The target is an intracellular proteinase inhibitor BsuPI domain-containing protein from Bacteroidota, possibly a single domain of it. Its site combines helices, strands and loops, and the binder is an antibody Fv.

Target sequence: MSNESLNIKLLVSSDTLKLSEVADFMIGLNVTNESDSPVYFNISETELYVNDKKNIAWDLAVQNGTIINLKVQPGKSKTVQWPLGDALFEQTGNIRVELRWKETVQRKEITVSK

Starting design: VH: QVQLQQSRAELARPGASVKMSCKASGYTFTDYRTQWVKQRPGQALEWIGYILPRNGYTKNNQKFKDKATLTADKSSSTAYMQLSSLTSDDSAVYYCARGLEASVYWGQGTTLTVSS VL: DIVLTQSPAILSVTPGDSVSLSCRASQSIYLNLHWYQQRSHESPRLLITYAENLQSGIPSRFSGNGSGTDFTLNINSVETEDFGMYFCQQDLRWPFTFGGGTKLEIK

Predicted complex (target, then binder):
Amino acid sequence: MSNESLNIKLLVSSDTLKLSEVADFMIGLNVTNESDSPVYFNISETELYVNDKKNIAWDLAVQNGTIINLKVQPGKSKTVQWPLGDALFEQTGNIRVELRWKETVQRKEITVSK
Amino acid sequence: QVQLQQSRAELARPGASVKMSCKASGYTFTDYRTQWVKQRPGQALEWIGYILPRNGYTKNNQKFKDKATLTADKSSSTAYMQLSSLTSDDSAVYYCARGLEASVYWGQGTTLTVSS
Amino acid sequence: DIVLTQSPAILSVTPGDSVSLSCRASQSIYLNLHWYQQRSHESPRLLITYAENLQSGIPSRFSGNGSGTDFTLNINSVETEDFGMYFCQQDLRWPFTFGGGTKLEIK
């Protein structure tokens, strides 16, 4: 019920970056409550895949010994981001980044160059 | 049980360098960034930078770019911070903490005193 | 750099009072605002993440709210162990920054 009322978007700071600049890459999500009542979104239920491999740095960001359970008021949005590029990108190429939450899949391609 | 154990207090002269340590236990050291924070007596915390031990990536606050050098030894699960060209302004308590975002796990602090 | 301005600088209260501590960011930081407590000679203790998420082991008399630029830490019925320094921190943009702190003291 409540997950059908939430619109989740994967956010990235750029579609392209140099391998030397990966520490500045921001990644996160925006959650919008499309229902008429407050909804809680548990960020720890999300997963991130980098070239089809589950990313540990994302898991640690969403549950680094802390609690992240966002209350989203009707019609409102909340955004969280983290500078995880140094743990996401270790090689050049076209890197597929996928955010998964329940049945929702959001994908971005990031071009990493020398 | 997650623990960050910092090296003991340091006394140094102006112009010297010191290297302090932060030994991690109870978690996979290479999976987490280790961040460093400065606190002068009675003052706010200042973020120095971090290291990701898995690949050696660092990000430093520009203010500390030429002051602090961050390294890590994966085999001993220990992060290091070297402070160079010490002045009295470097007298402070220095903390390490696990993670880059908000952290539950902090070291106990290392007090550095720089006296002429 | 994103500046976090905390007010008041000092808050003198009697145990049992309820208080609110303010943190204002110089630009929007969305929800990337966290609250710490620091007692004398101790490491910072994380109270609240992302403006409103109370951490495990923190008493329910602590709460937080806000987003964007204006954030509040609330302490309902202050207890003697609550006296000390309170800092806000942002982790949206490099360099990460802390507020100047609010000293909560007995009076």

Binder residues carry H: for the heavy chain or L: for the light chain, and target residues have no prefix. Numbering runs sequentially along each chain rather than by an antibody scheme. At the start, the heavy chain faces the acidic D24, D86 and E90 and a nonpolar patch around L60, A61 and W82. The light chain lies along the strands bearing I67 to N69 and K78 to P83. All structures here are computed rather than measured, as is every verdict on whether binding rises, falls or holds.

## Mutant 1

Binding after H:L52I, H:R54F and H:Y57N is predicted to be far weaker than at the start. In the original CDR-H2, H:R54 forms a salt bridge with E90, H:Y57 rests against D86 and H:L52 has no lasting contact. The mutant cannot be placed reliably on the target, so its contacts are unknown. The starting design remains the running best.

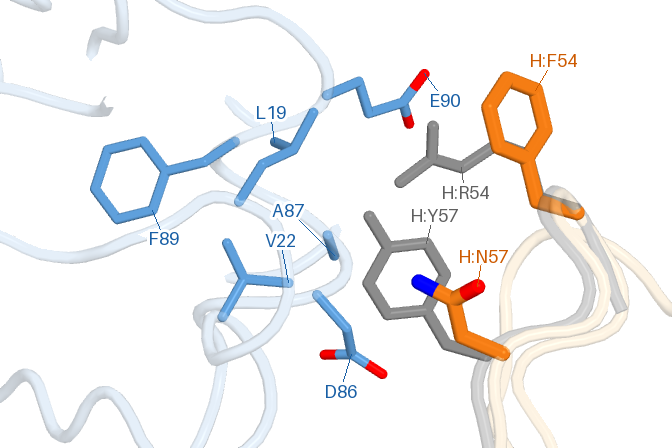
H:Y57N and H:R54F, overlaid on the earlier pose near D86 and E90, with old side chains gray, new ones orange and target residues blue. The close-ups each come from a single predicted structure, whose polar contacts are dashed; the discussion ignores those that don't recur across predictions.

## Mutant 2

For H:R33M, H:R54V and L:Y50F, the takeaway is that predicted binding deteriorates sharply. The arginines give up their salt bridges to D86 and E90; methionine lies against L60, and valine finds no partner. In CDR-L2, phenylalanine still meets W82 but lacks the hydroxyl to hydrogen-bond with it. These polar losses probably outweigh the new bonds that H:Y57 and H:K59 make to D86.

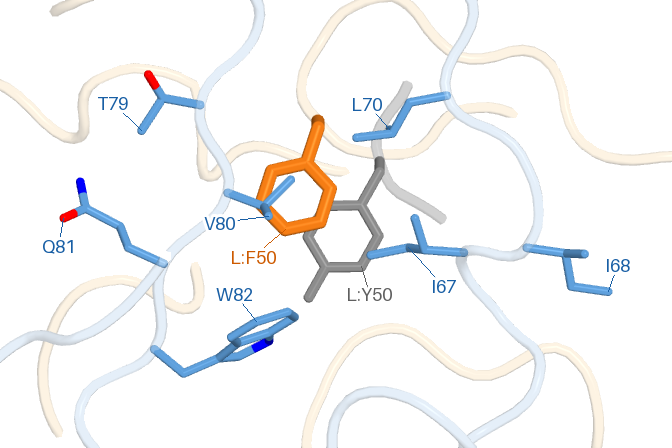
L:Y50F beside I67, I68, V80 and W82.

## Mutant 3

What H:E101M with H:S103D does to modelled binding is improve it. In CDR-H3, methionine keeps the glutamate's contacts with A61 and W82, while the aspartate grazes N64 from a previously unengaged position. An uncharged side chain plausibly suits the nonpolar patch better than a carboxylate, which is costly to strip of water, though neither change is tested alone. Both are carried forward.

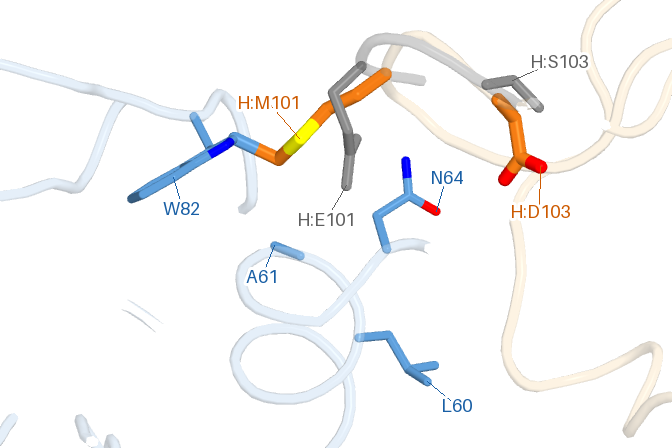
H:E101M and H:S103D with L60, A61, N64 and W82.

## Mutant 4

Computed binding after H:N55D and L:L92W is weaker than that of the running best. H:N55 in CDR-H2 brushes E90, whereas aspartate loses that contact, perhaps because like charges repel. In CDR-L3, tryptophan meets the same M26 and Q81 as leucine, so its bulk adds no partner.

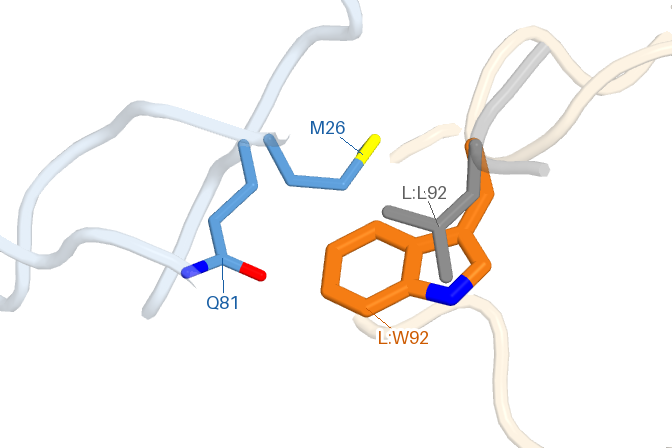
L:L92W next to M26 and Q81.

## Mutant 5

The takeaway for L:N32T is that predicted binding deteriorates. This CDR-L1 asparagine hydrogen-bonds to the backbone of Q81, while threonine makes no lasting contact. The shorter, branched side chain probably cannot reach the strand.

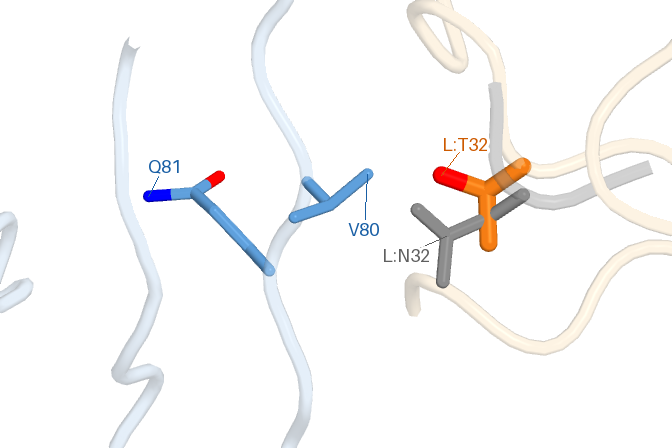
L:N32T near V80 and Q81.

## Mutant 6

Relative to the running best, H:N55R with L:Y30L is expected to improve binding. Where asparagine only skims E90, arginine lies against it and hydrogen-bonds to the F89 backbone. A long, positive side chain seems well matched to this acidic loop. In CDR-L1, leucine keeps the tyrosine's contact with T79 and adds Q81, so either change may contribute. Both are kept.

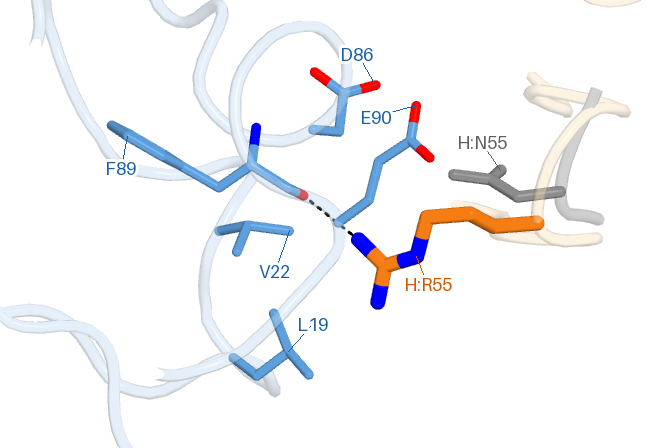
H:N55R with D86, F89 and E90.

## Mutant 7

Binding after H:Y50H and H:K59R, both in CDR-H2, is predicted to be far weaker. H:Y50 presses against D86 and hydrogen-bonds to it, but the shorter histidine hardly reaches it. Arginine preserves the lysine's salt bridge with D24. Suspicion therefore falls on the lost tyrosine, although light-chain contacts with T79, I67 and N69 also slip.

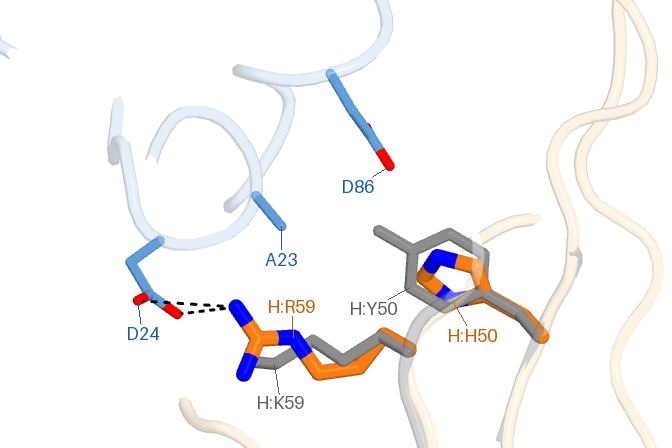
H:K59R and H:Y50H beside A23, D24 and D86.

## Mutant 8

With L:L31D, L:T49W and L:Y50D, computed binding deteriorates greatly. Beforehand, L:L31 contacts K78 and V80, the framework residue L:T49 bonds to the I67 backbone, and L:Y50 sits against I68 and W82. No dependable placement emerges for the mutant. Acids facing largely nonpolar strand residues, and a bulky ring replacing a small hydrogen-bonding group, are plausible causes.

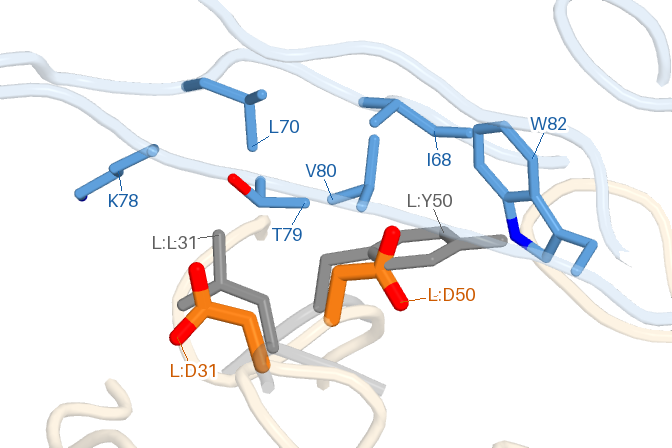
L:Y50D and L:L31D, overlaid on the earlier pose near I68, K78, V80 and W82.

## Mutant 9

What H:V104A with L:L30I does to predicted binding is reduce it. Neither residue at H:104 engages the target, and isoleucine at L:30 keeps the contacts with T79 and Q81, so the changed positions offer no clear explanation. Elsewhere, L:T49 and L:N53 lose their backbone hydrogen bonds to I67 and N69, which may contribute.

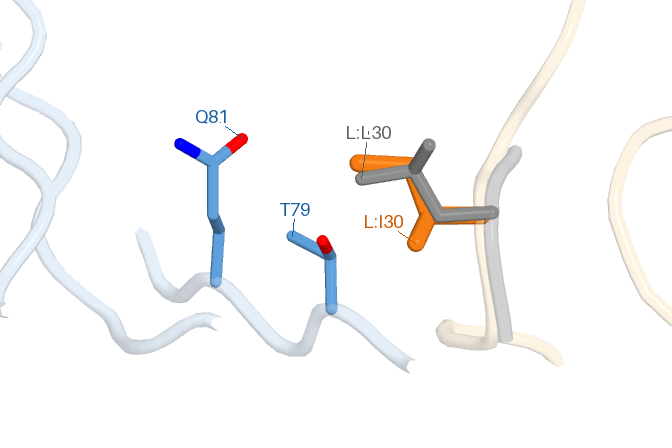
L:L30I alongside T79 and Q81.

## Mutant 10

Modelled binding after H:R33F is weaker. This CDR-H1 arginine forms a salt bridge with D86 and a hydrogen bond to the P83 backbone. Phenylalanine lies against D86 and A87 but can form neither bond, and some light-chain contacts fade too. The position appears to need charge and hydrogen-bond donors, which the earlier methionine also lacks.

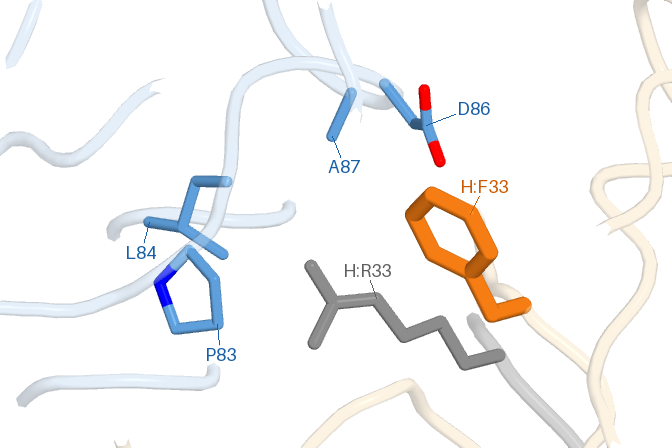
H:R33F with P83, L84, D86 and A87.

## Mutant 11

The takeaway for H:L100V with L:D91E is that predicted binding holds steady. In CDR-H3, leucine rests on A57 and A61, while the smaller valine only grazes A57 and L84. Either acid at L:91 in CDR-L3 just skims P83. These conservative changes seem tolerated, but neither is kept.

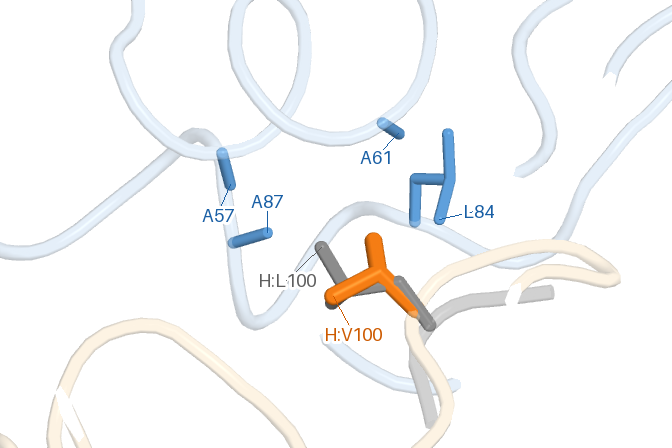
H:L100V near A57, A61 and L84.

## Mutant 12

H:Y57R does essentially nothing to computed binding. Tyrosine covers V22, A23 and D86; arginine stays against D86 and hydrogen-bonds to the backbones of D86 and F89. H:R55 gains a salt bridge with E90, but L:N53 lets go of I67 and N69. Gains and losses may cancel, and the tyrosine stays.

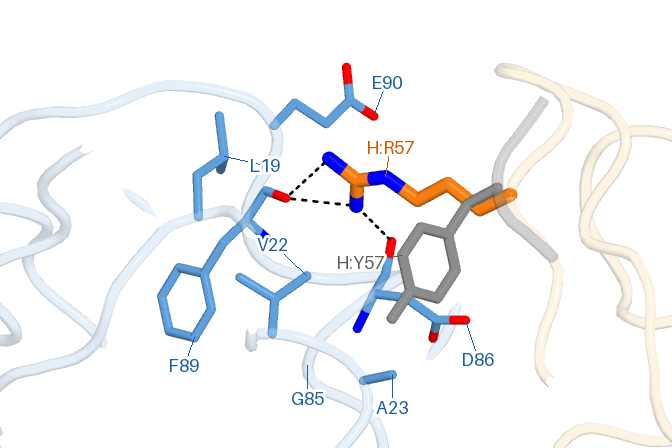
H:Y57R among V22, A23, D86 and F89.

## Mutant 13

Binding after H:K59M and H:V104S is expected to be about the same. Methionine forfeits the salt bridge to D24 and merely brushes A23, while serine comes lightly against T66, which valine does not engage. The D24 bridge thus looks dispensable, unless the serine compensates for it. The running best is unchanged.

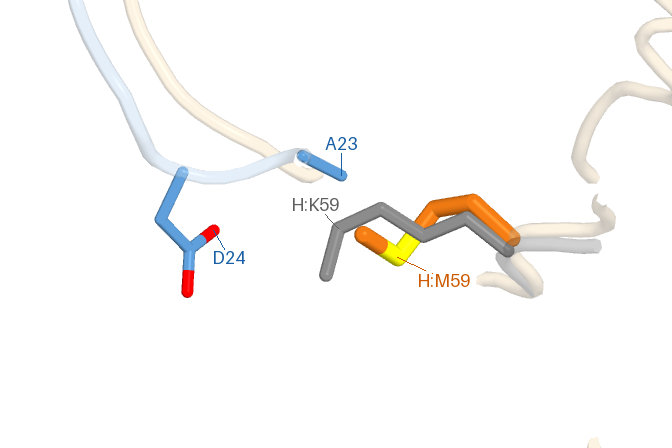
H:K59M beside A23 and D24.

## Mutant 14

For H:T58K, the takeaway is that predicted binding improves. Neither threonine nor lysine at this CDR-H2 position holds a target residue, so direct contact does not explain the gain. Elsewhere, H:R55 engages A87 and its backbone and H:D31 reaches I56, while light-chain contacts with T79 and T66 lapse. A shift of the loop, or added positive charge toward an acidic surface, could be responsible. The lysine is carried forward.

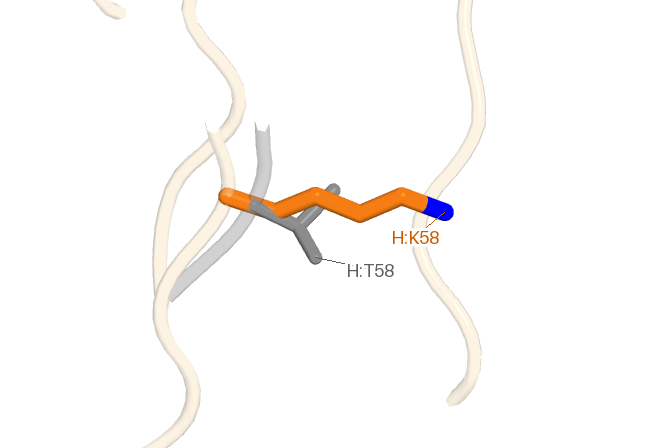
H:T58K, with no target residue close enough to be drawn.

## Mutant 15

Relative to the running best, L:T49S does essentially nothing to modelled binding. Serine keeps the hydrogen bond to the I67 backbone but loses the contact with T66, suggesting that threonine's methyl group matters little. The change is not kept.

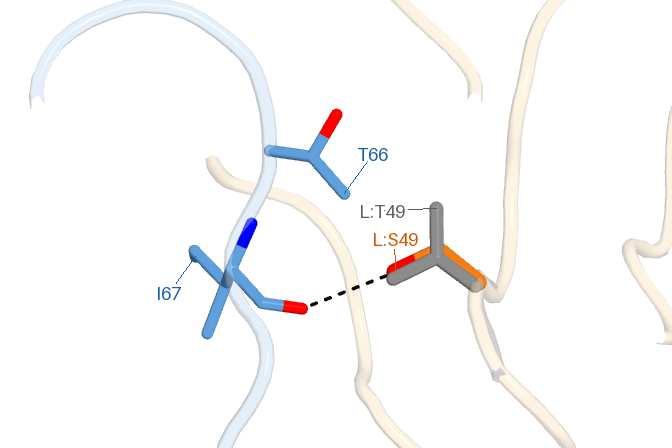
L:T49S next to T66 and I67.

## Mutant 16

Binding after H:D31Y, H:A102V and H:Y105L is predicted to be stronger. In CDR-H1, tyrosine meets the same I56 and L60 as aspartate, and its ring probably suits these nonpolar helix residues better. In CDR-H3, valine trades the alanine's backbone hydrogen bond to T66 for glancing contact with N64 and T66, while H:105 stays unengaged. H:D103 gains a hydrogen bond to N64, and H:R55 exchanges its A87 contacts and E90 salt bridge for a bond to the E90 backbone. The credit cannot be divided, and all three changes are carried forward.

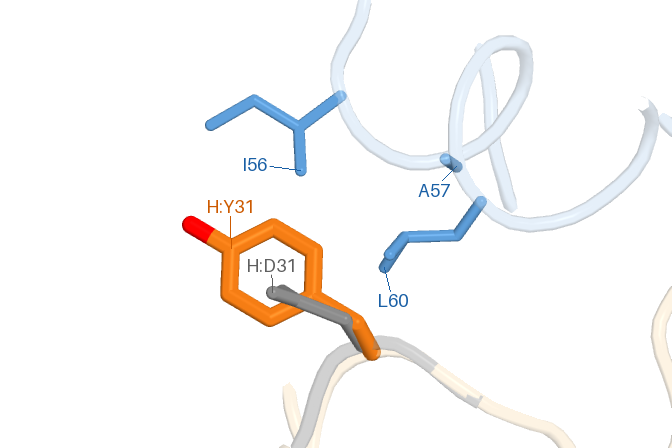
H:D31Y with I56, A57 and L60.

## Mutant 17

With H:R54G, H:Y57T and L:Y50K, computed binding deteriorates. Glycine removes the salt bridge to E90, and H:R55 loses its backbone bond there. Threonine gives up V22 but hydrogen-bonds to D86. Lysine stretches along I68, V80 and W82, bonding to the Q81 backbone instead of W82. The new bonds apparently fail to repay what is lost.

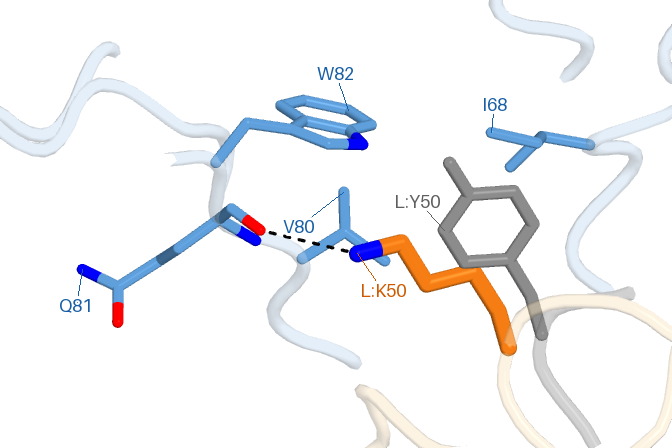
L:Y50K among I68, V80, Q81 and W82.

## Mutant 18

What H:L52K with H:M101V does to predicted binding is reduce it. Lysine keeps the leucine's contact with D86 and adds A87, yet forms no salt bridge. Methionine by now reaches W58, A61, V62 and W82; valine retains A61 and W82 and adds L84, but loses W58 and V62. Poorer filling of this hollow is a likely cost, though the lysine may share the blame.

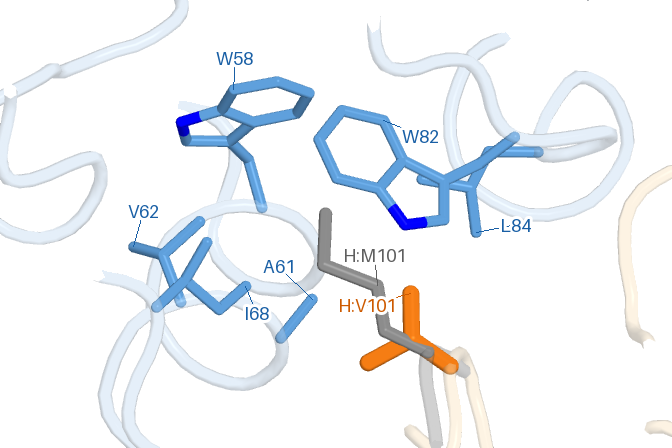
H:M101V with W58, A61, V62, W82 and L84.

## What the predictions favor

The overall best is mutant 16, which is predicted to bind far better than the start. It carries H:D31Y, H:N55R, H:T58K, H:E101M, H:A102V, H:S103D, H:Y105L and L:Y30L.

Final design: VH: QVQLQQSRAELARPGASVKMSCKASGYTFTYYRTQWVKQRPGQALEWIGYILPRRGYKKNNQKFKDKATLTADKSSSTAYMQLSSLTSDDSAVYYCARGLMVDVLWGQGTTLTVSS VL: DIVLTQSPAILSVTPGDSVSLSCRASQSILLNLHWYQQRSHESPRLLITYAENLQSGIPSRFSGNGSGTDFTLNINSVETEDFGMYFCQQDLRWPFTFGGGTKLEIK

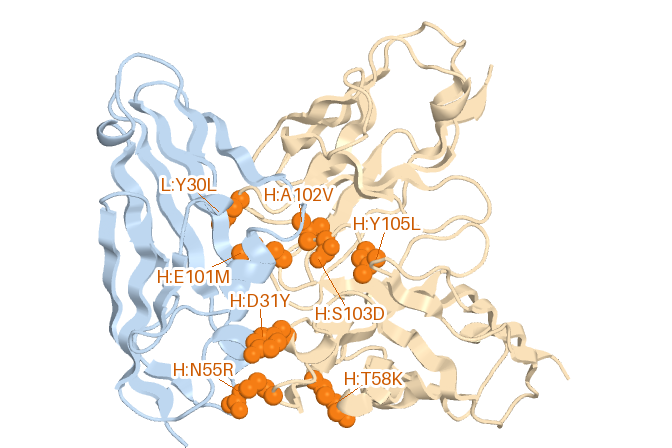
The whole final complex, with the target pale blue, the binder pale orange and side chains that differ from the start as orange spheres.

Around D86 and E90, the predictions favor positive charge and hydrogen-bond donors. Single changes support arginine at H:33 and lysine at H:58, although the latter makes no direct contact. Combined changes point, less firmly, to tyrosine at H:50 and arginines at H:54 and H:55. Extra charge is not always rewarded: arginine at H:57 is neutral, and lysine at H:52 belongs to a mutant with weaker predicted binding.

Against the helix from I56 to V62 and the neighboring W82, the favored designs replace acids with uncharged side chains: a long, flexible methionine at H:101 and an aromatic ring at H:31, each tested only alongside other changes. Along the strands, they keep asparagine at L:32 for the Q81 backbone, a small hydroxyl-bearing residue at L:49 for the I67 backbone, tyrosine at L:50 for W82, and leucines at L:30 and L:31. H:59 and H:100 seem more forgiving.

The predictions argue against placing acids beside E90 or the nonpolar surfaces, exchanging the salt-bridging arginines for uncharged residues, and shortening the side chains at L:32, H:50 and H:101, where reach appears to matter.